# Nanobody mutations at an interface with thiamine diphosphokinase

The target was thiamine diphosphokinase from Thermotogae.

Target sequence: MDVIVAADSGAEKLRELERPPEILVGDMDSISPATLEWCRKSGTQILIFPPEKDDTDTTLAIKILYERGALEVDIFGASGRREDHFLATLFSIYGADANMKLLITEENFQAGLIRSDSRTIMEAIEGETWSFLPFGSGLPVVTLEGFKYPLEGQTLDYTRPLGVSNVATGSLVKVMCRGGALLYFRWLKEF

Starting nanobody, numbered sequentially: EVQLVESGGGLVQPGGSLRLSCAASGRTPRLLGMAWFRQAPGQEREFVAGIEWYLDSILYADSVRGRFTNSRDNSKNTLYLQMNSLRAEDTAVYYCAASQIYDDGGKPTPEEMDYWGQGTLVTVSS

A model of the two together, with the target as the first chain:
């Protein structure tokens, strides 16, 4: 929550929220000149890369923040353009140091990584849709609690999307994961 | 705020050498790059040499390649420009500049620089 990375037009929402990002990445095609100037005047560090180097810009931003000791990073604007760029961002998150907690925040969802051999408790709101997908190497053995469709020691593989479209039943959810990592999506209630 | 102070300018004969220094202070961890620019009388500032902090890349203008060497000392937050084989056309005020912008498309431009030093005069004359 302390450190923000904006991708392209993701900075527009941050300007509305008056939350200047630490780093702005992208080709700057979809950001208004006023928002770009606002970032610059706010001290935002700006990494300009052509679209074909999307892996390079996000990876560099994560590297810079890790070297500066940032352990919790929120990324705005990672989705809403090409889906292959969004997937590349997820790979950059997977490849980041395991001590970093990297969260993608968009208007209607949050996404993040649950690393192998972990037990994670997250805040939820009853009725939210959550999905869990295997991600990376290995096949995770997953326990989900606090959901309408719980799992207990269930192996998730890439051909069986058993964790998709679950529903939170209260204010906390618990995820236990062994033998592989999980990508999660938390679909926020409408604003 | 970042502050940049140049030193090392002076009068030198053609073929001679000078070493410029730029000491950076303040919020230097937020910099993505530093560069040397120069401005001859009646001309616009032009790029001379630059360093990007995190990609460890060093860039030179074609006019100085092979004669100038750009380097830094991270322990002192100091950027150096070693200028060898100096020519009369190298006469200019040399400026240190720093930026919170990295553009993966070419040489730094003056418009991309967020911070500037006051400059140091280099005069090359026989």
């Amino acid at each position: 929550m302390d450190v923000i990375v904006a991708a392209d037009s993701g900075a527009e929402k941050l300007r509305e929220l008056e939350r200047p990002p630490e780093i702005l990445v992208g080709d700057m095609d979809s950001i208004s000149p006023a928002t770009l100037e606002w970032c610059r005047k706010s001290g935002t560090q700006i990494l300009i890369f052509p679209p074909e180097k999307d892996d390079t810009d996000t990876t560099l931003a994560i590297k810079i923040l890790y070297e500066r000791g940032a352990l919790e990073v929120d990324i705005f604007g990672a989705s809403g353009r090409r889906e292959d760029h969004f997937l590349a961002t997820l790979f950059s998150i997977y490849g980041a140091d395991a001590n970093m907690k990297l969260l993608i925040t968009e208007e209607n969802f949050q996404a993040g990584l649950i690393r192998s051999d972990s037990r994670t408790i997250m805040e939820a709101i009853e009725g939210e849709t959550w999905s869990f997908l295997p991600f990376g190497s290995g096949l995770p053995v997953v326990t989900l609690e606090g959901f309408k469709y719980p799992l207990e020691g269930q192996t998730l593989d890439y051909t069986r999307p058993l964790g998709v479209s679950n529903v939170a039943t209260g204010s906390l959810v618990k995820v236990m994961c062994r033998g592989g990592a999980l990508l999660y999506f938390r679909w926020l209630k409408e604003f | 705020e970042v502050q940049l102070v140049e030193s090392g300018g002076g009068l030198v004969q053609p073929g001679g050498s000078l070493r410029l220094s730029c000491a950076a202070s303040g919020r230097t961890p937020r910099l993505l790059g530093m560069a040397w620019f120069r401005q001859a009388p009646g001309q616009e500032r032009e790029f001379v040499a630059g360093i990007e902090w995190y990609l460890d890349s060093i860039l030179y203008a074609d006019s100085v390649r092979g004669r100038f060497t750009n380097s830094r000392d991270n322990s002192k937050n100091t950027l150096y420009l070693q200028m060898n084989s100096l020519r009369a056309e190298d006469t200019a005020v040399y400026y240190c500049a720093a930026s919170q912008i990295y553009d993966d498309g070419g040489k730094p431009t003056p418009e991309e620089m967020d911070y500037w030093g006051q400059g140091t005069l280099v005069t090359v004359s026989s």

All structures and binding outcomes here are predictions, with no experimental measurements behind them.

## CDR3 and CDR1 along the target's strand

Trial 1 put glycine in place of Asp104 in the binder's CDR3. The aspartate had shared backbone hydrogen bonding with target Ile48, rested against Phe49 and formed a salt bridge with Lys53. Per the model, binding moved downward from the starting design. No reliable pose emerged, so the cause was uncertain, though this design may have depended on the aspartate's side chain.

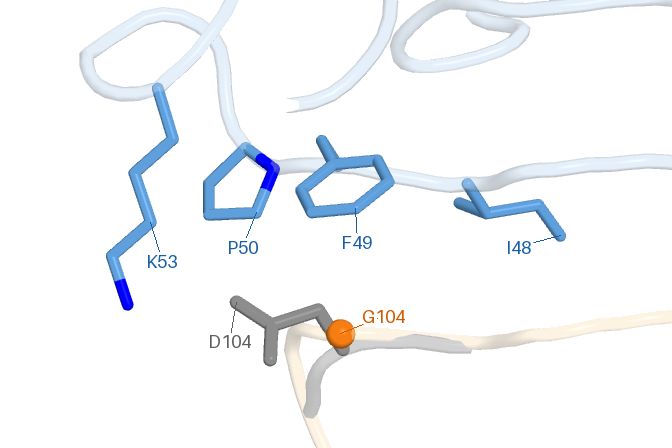
Glycine in place of Asp104 near target Ile48, Phe49, Pro50 and Lys53, with the old side chain gray, the new one orange and target residues blue. These views use one predicted model apiece and draw its polar contacts as dashes; some don't hold up in repeat predictions, and the text doesn't count them.

Trial 2 combined glycine in place of Asp104, valine in place of Ile101 and aspartate in place of Glu111. Ile101 had lain against target Arg40 and Ile46, and the backbone of Glu111 had hydrogen-bonded to Arg40. The predicted outcome for engagement of the target was a loss. The complex could not be modelled with confidence, and the effects of the individual mutations could not be separated.

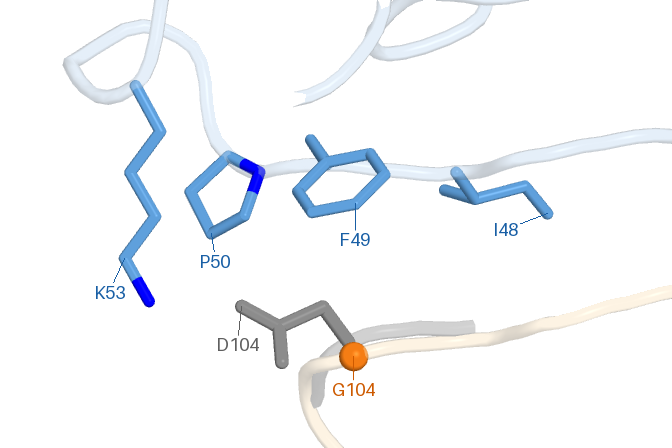
Glycine in place of Asp104, with target Ile48, Phe49, Pro50 and Lys53.

Trial 3 placed glycine in place of Leu32, a CDR1 residue that had leaned on target Gln45 and Leu47. The model gave a worse binder. Its placement was uncertain, but removing the side chain plausibly left that part of the strand uncovered.

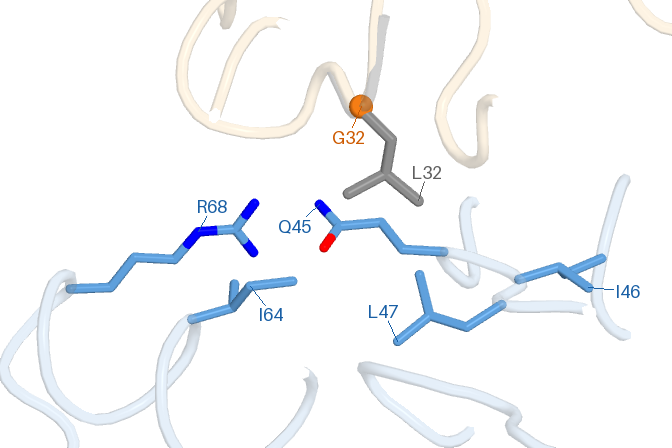
Glycine in place of Leu32, overlaid on the earlier pose near target Gln45, Ile46 and Leu47.

## Around target Arg40 and Gly43

Trial 4 tested glutamine in place of Glu112, a CDR3 residue that had only grazed target Arg40. When it was introduced, predicted binding improved, and the variant became the best design so far. The backbone of Gln112 now hydrogen-bonded to Arg40. Because the bond came from the main chain, the neutral side chain probably helped indirectly, perhaps by easing repulsion within an acidic stretch of the loop.

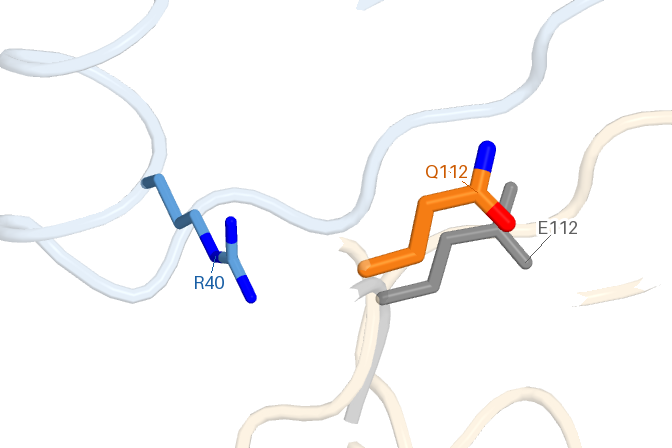
Glutamine in place of Glu112, beside target Arg40.

Trial 5 put arginine in place of the binder's Gln100. The glutamine had nestled against target Gly43, hydrogen-bonded to the backbones of Gly43 and Thr44, and paired its own backbone with Ile46. Computed binding was much weaker than for the best design so far. No dependable pose was found, suggesting that the longer, charged side chain was poorly accommodated in this version of the loop.

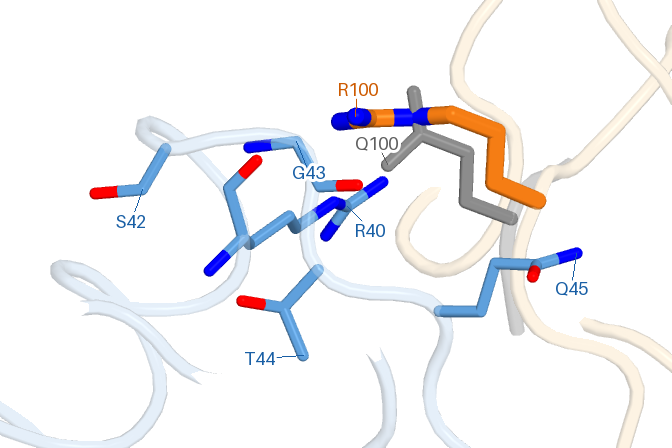
Arginine in place of Gln100, overlaid on the earlier pose near target Arg40, Gly43, Thr44 and Gln45.

Trial 6 paired arginine in place of Gln100 with serine in place of Leu32, altering the residues that met target Gly43 to Leu47. The pair severely compromised predicted affinity. The binder again had no well-defined position, and the serine had evidently not compensated for the arginine.

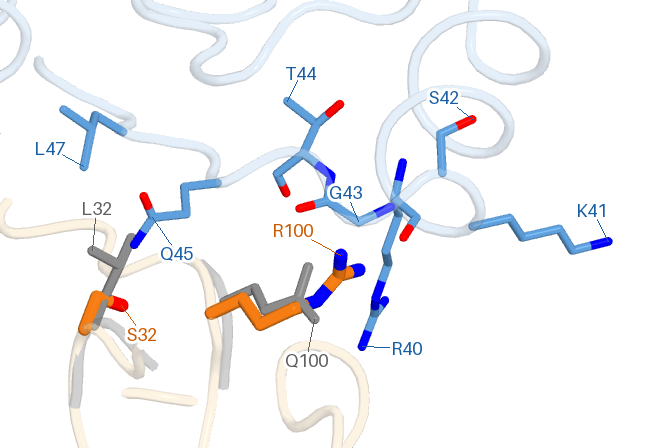
Arginine in place of Gln100 and serine in place of Leu32, overlaid on the earlier pose near target Arg40 to Gln45 and Leu47.

Trial 7 introduced serine in place of the binder's Asp114, which had formed a salt bridge with target Arg40. Modelled binding moved sharply downward. Although no trustworthy structure resulted, the likely cause was the loss of charge pairing, which a short, neutral serine cannot supply.

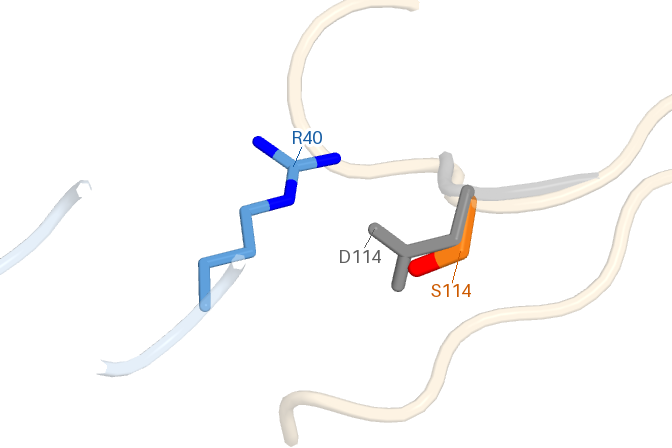
Serine in place of Asp114, overlaid on the earlier pose beside target Arg40.

## CDR1 and the middle of CDR3

Trial 8 put serine in place of Pro29, whose backbone in CDR1 had hydrogen-bonded to target Arg68. The predicted outcome was essentially no change, and the mutation was not kept. Ser29 made no lasting contact, while binder Leu55 came away from target Leu60 and binder Gln100 no longer rested on Gly43. These contacts apparently contributed little here.

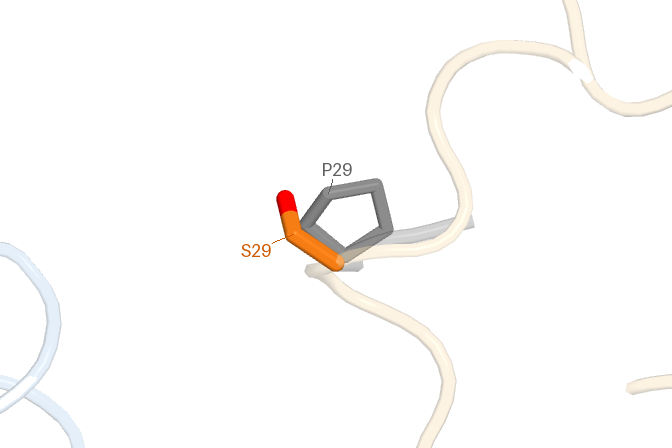
Serine in place of Pro29, with no target residue near enough to draw.

Trial 9 tested serine in place of Leu32 alone, at the position that had covered target Gln45 and Leu47. The prediction was a worse binder, with no settled pose. As with glycine, a small residue seemed unable to replace the leucine's bulk in this background.

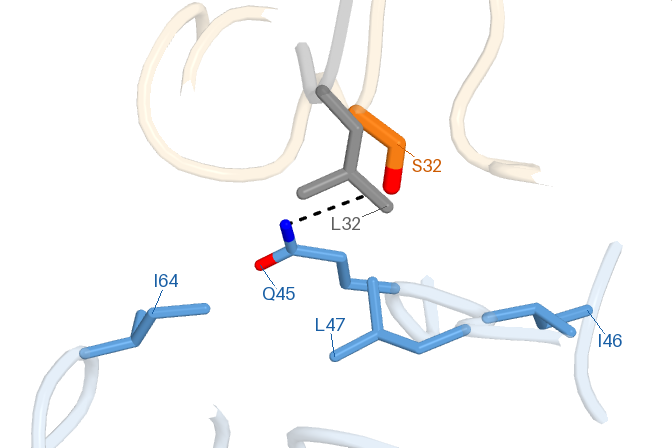
Serine in place of Leu32, near target Gln45, Ile46, Leu47 and Ile64.

Trial 10 combined arginine in place of Gln100, the residue beside target Gly43, with arginine in place of Lys107, which had no persistent target contact. When both entered the best design so far, predicted binding declined steeply. The pose was unresolved, and the outcome resembled that of Arg100 alone.

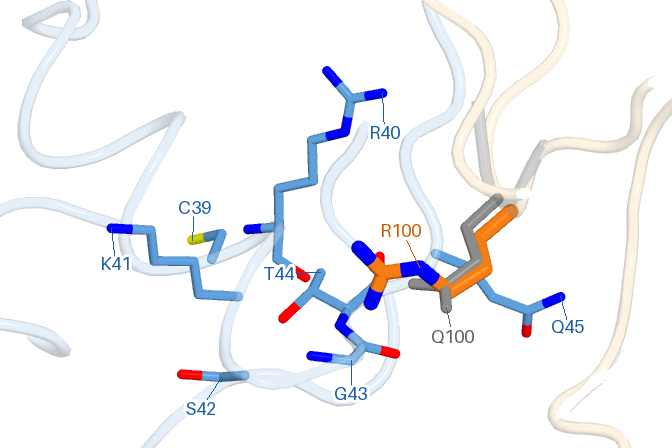
Arginine in place of Gln100, overlaid on the earlier pose near target Cys39 to Gln45.

Trial 11 brought together serine in place of Leu32, arginine in place of Gln100 and asparagine in place of Gly105. The leucine and glutamine had met target Gly43 to Leu47, whereas the glycine had made no steady contact. Computed binding was tighter, and all three mutations were carried forward.

Ser32 hydrogen-bonded to target Gln45. Arg100 reached the backbone of target Arg40 while staying against Gly43 and paired with Ile46. Binder Asn105 and Asp104 both touched target Pro50. Meanwhile, binder Arg30 lost its backbone bond to Gln45, and Ile101 lost contact with Ile48. Only Asn105 distinguished this variant from that of trial 6, so it made the difference in this combination, perhaps by steadying CDR3 against Pro50. It was never tested alone.

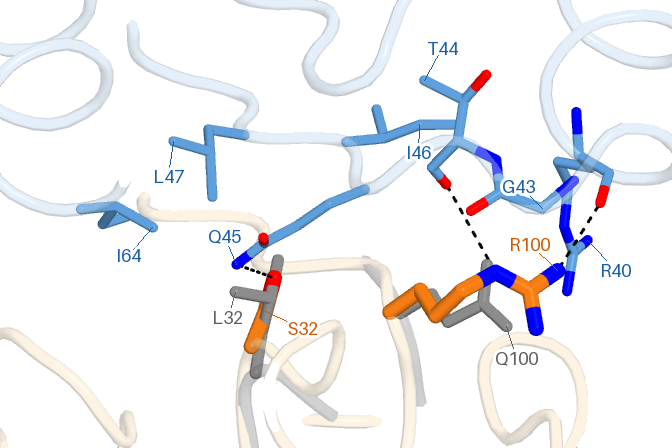
Arginine in place of Gln100 and serine in place of Leu32, with target Arg40, Gly43 to Leu47 and Ile64.

Trial 12 put arginine in place of Lys107, which still had no regular contact with the target. The mutation greatly compromised predicted affinity, and no credible pose remained. The contacts did not explain so large an effect from a mutation that preserved charge.

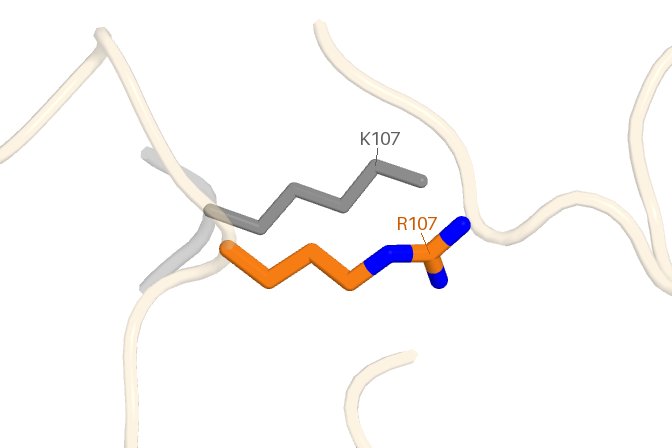
Arginine in place of Lys107, overlaid on the earlier pose, with no target residue near enough to draw.

## The surface from target Gly43 to Arg68

Trial 13 combined serine in place of Pro29 with phenylalanine in place of Glu52 in CDR2. The proline's backbone had bonded to target Arg68, and the glutamate had lacked a stable contact. Per the model, binding moved upward, and this became the best design so far. Ser29 retained the backbone bond, while Phe52 settled against target Leu47 and Leu60. An aromatic ring suits those nonpolar residues better than a carboxylate and may have helped, but the phenylalanine was not tested separately.

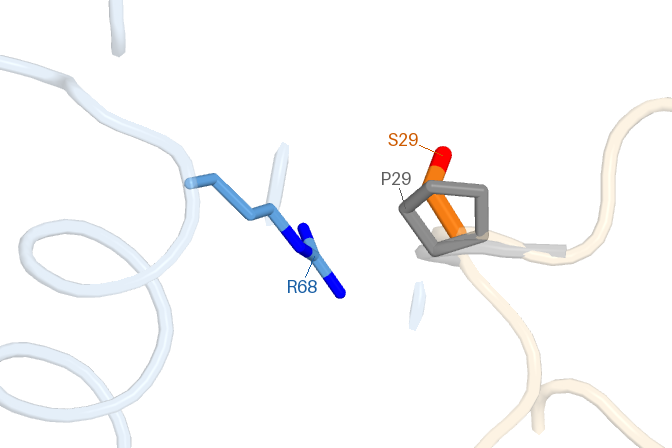
Serine in place of Pro29, beside target Arg68.

Trial 14 put glutamine in place of the binder's Ser32, which had hydrogen-bonded to target Gln45. The predicted outcome was a large loss, and the binder could not be placed reliably. Glutamine can also hydrogen-bond, but its longer reach may not have suited the geometry that had formed around serine.

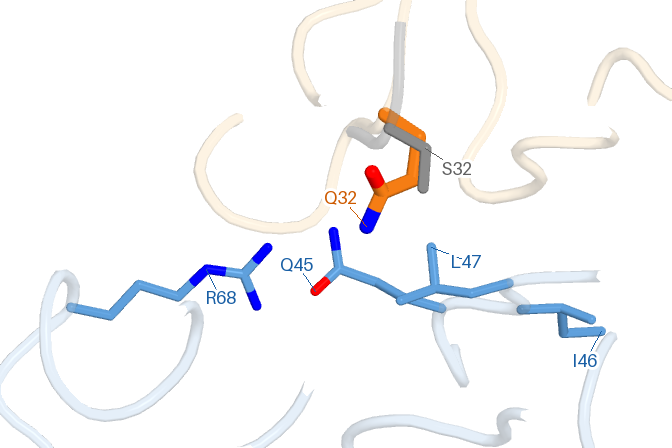
Glutamine in place of Ser32, near target Gln45, Ile46, Leu47 and Arg68.

Trial 15 returned to glycine in place of Asp104. The aspartate had by then been touching target Phe49 and Pro50, alongside its Lys53 salt bridge and backbone pairing with Ile48. The model gave a better binder, and the mutation was kept.

Gly104 preserved only the backbone pairing, but binder Tyr54 gained contact with target Phe49, Leu55 with Pro50, and Tyr102 with Ile48. Removing the side chain probably let these neighbors close in. The same mutation had been unfavorable in trial 1, so its value appeared to depend on the mutations acquired since.

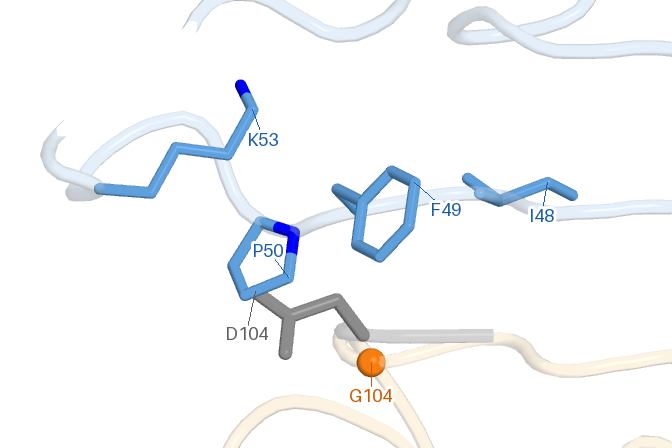
Glycine in place of Asp104, near target Ile48, Phe49, Pro50 and Lys53.

Trial 16 tested histidine in place of the binder's Tyr102, which had paired its backbone with target Ile46 and Ile48 and lain against Ile48 and Phe49. With this mutation, predicted binding declined. His102 kept the backbone bonds but lost the side-chain contacts. Binder Tyr54 also parted from target Gln45 and Phe49, and Arg30 no longer pressed against Gly43. The smaller, more polar ring probably covered the hydrophobic patch less well.

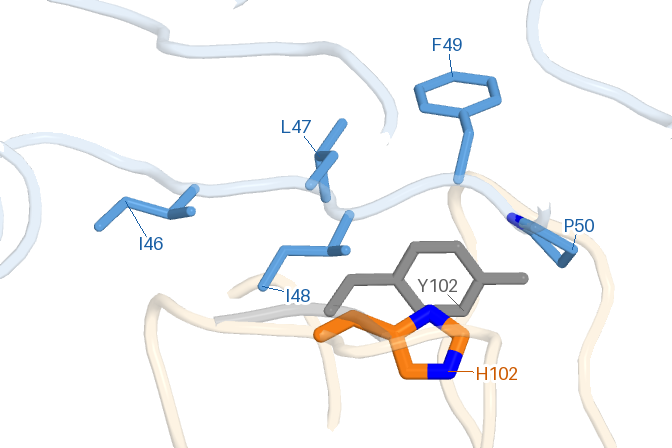
Histidine in place of Tyr102, along target Ile46 to Pro50.

Trial 17 put tyrosine in place of Arg30 in CDR1. The arginine had lain against target Glu22 and Gly43, forming a salt bridge with the former and a hydrogen bond to the backbone of the latter. Computed binding was far weaker.

Tyr30 rested against target Arg68 instead. Binder Tyr54 shifted from Phe49 to Leu60, Tyr102 shifted from Ile48 to Leu47, and Leu55 left Pro50. Losing the charged anchor probably unsettled the wider interface.

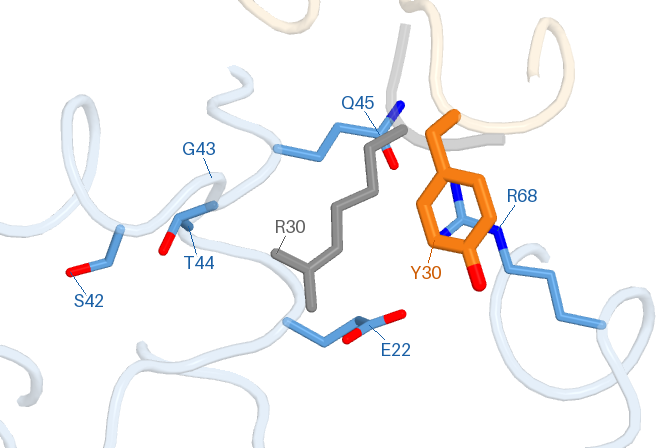
Tyrosine in place of Arg30, with target Glu22, Ser42 to Gln45 and Arg68.

## The assembled interface

The best design overall came from trial 15 and was predicted to bind far better than the start, with a confidently modelled interface. It carried Ser29, Ser32, Phe52, Arg100, Gly104, Asn105 and Gln112, although Phe52 was no longer among its steady contacts.

Final nanobody: EVQLVESGGGLVQPGGSLRLSCAASGRTSRLSGMAWFRQAPGQEREFVAGIFWYLDSILYADSVRGRFTNSRDNSKNTLYLQMNSLRAEDTAVYYCAASRIYDGNGKPTPEQMDYWGQGTLVTVSS

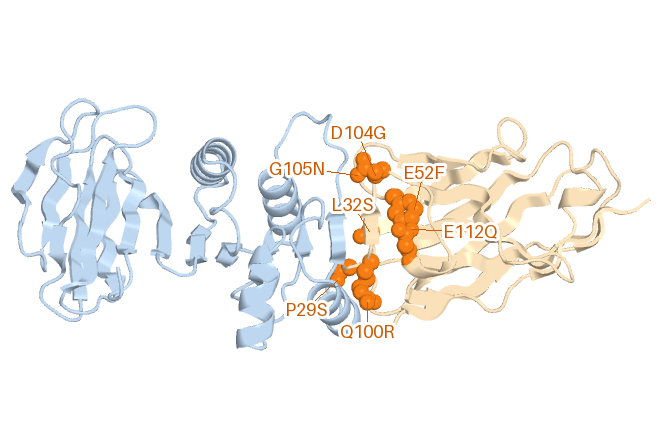
The whole final complex, with the target pale blue, the binder pale orange and side chains that differ from the start as orange spheres.

## What the target asks of a binder

The predictions favored a CDR3 that paired its backbone with target Ile46 and Ile48 through binder positions 100, 102 and 104. Around this pairing, they favored nonpolar cover: binder Ile101 on target Ile46, Tyr102 on Ile48 and Phe49, Tyr54 on Leu47, Phe49 and Ile64, and Leu55 on Phe49 and Pro50.

They also favored complementary charges, with binder Arg30 facing target Glu22 and binder Asp114 facing target Arg40. The binder's backbone held Arg40 at positions 111 and 112, where neutral Gln112 was preferred to glutamate, and Arg68 at position 29, which accepted proline or serine.

Other preferences were conditional. Binder Ser32 and Arg100 were favored only in combination with Asn105, and Gly104 only in the later design. The predictions argued against removing the charge at binder position 30 or 114, and against histidine at 102, glycine or glutamine at 32, and arginine at 107, in the backgrounds where each was tried.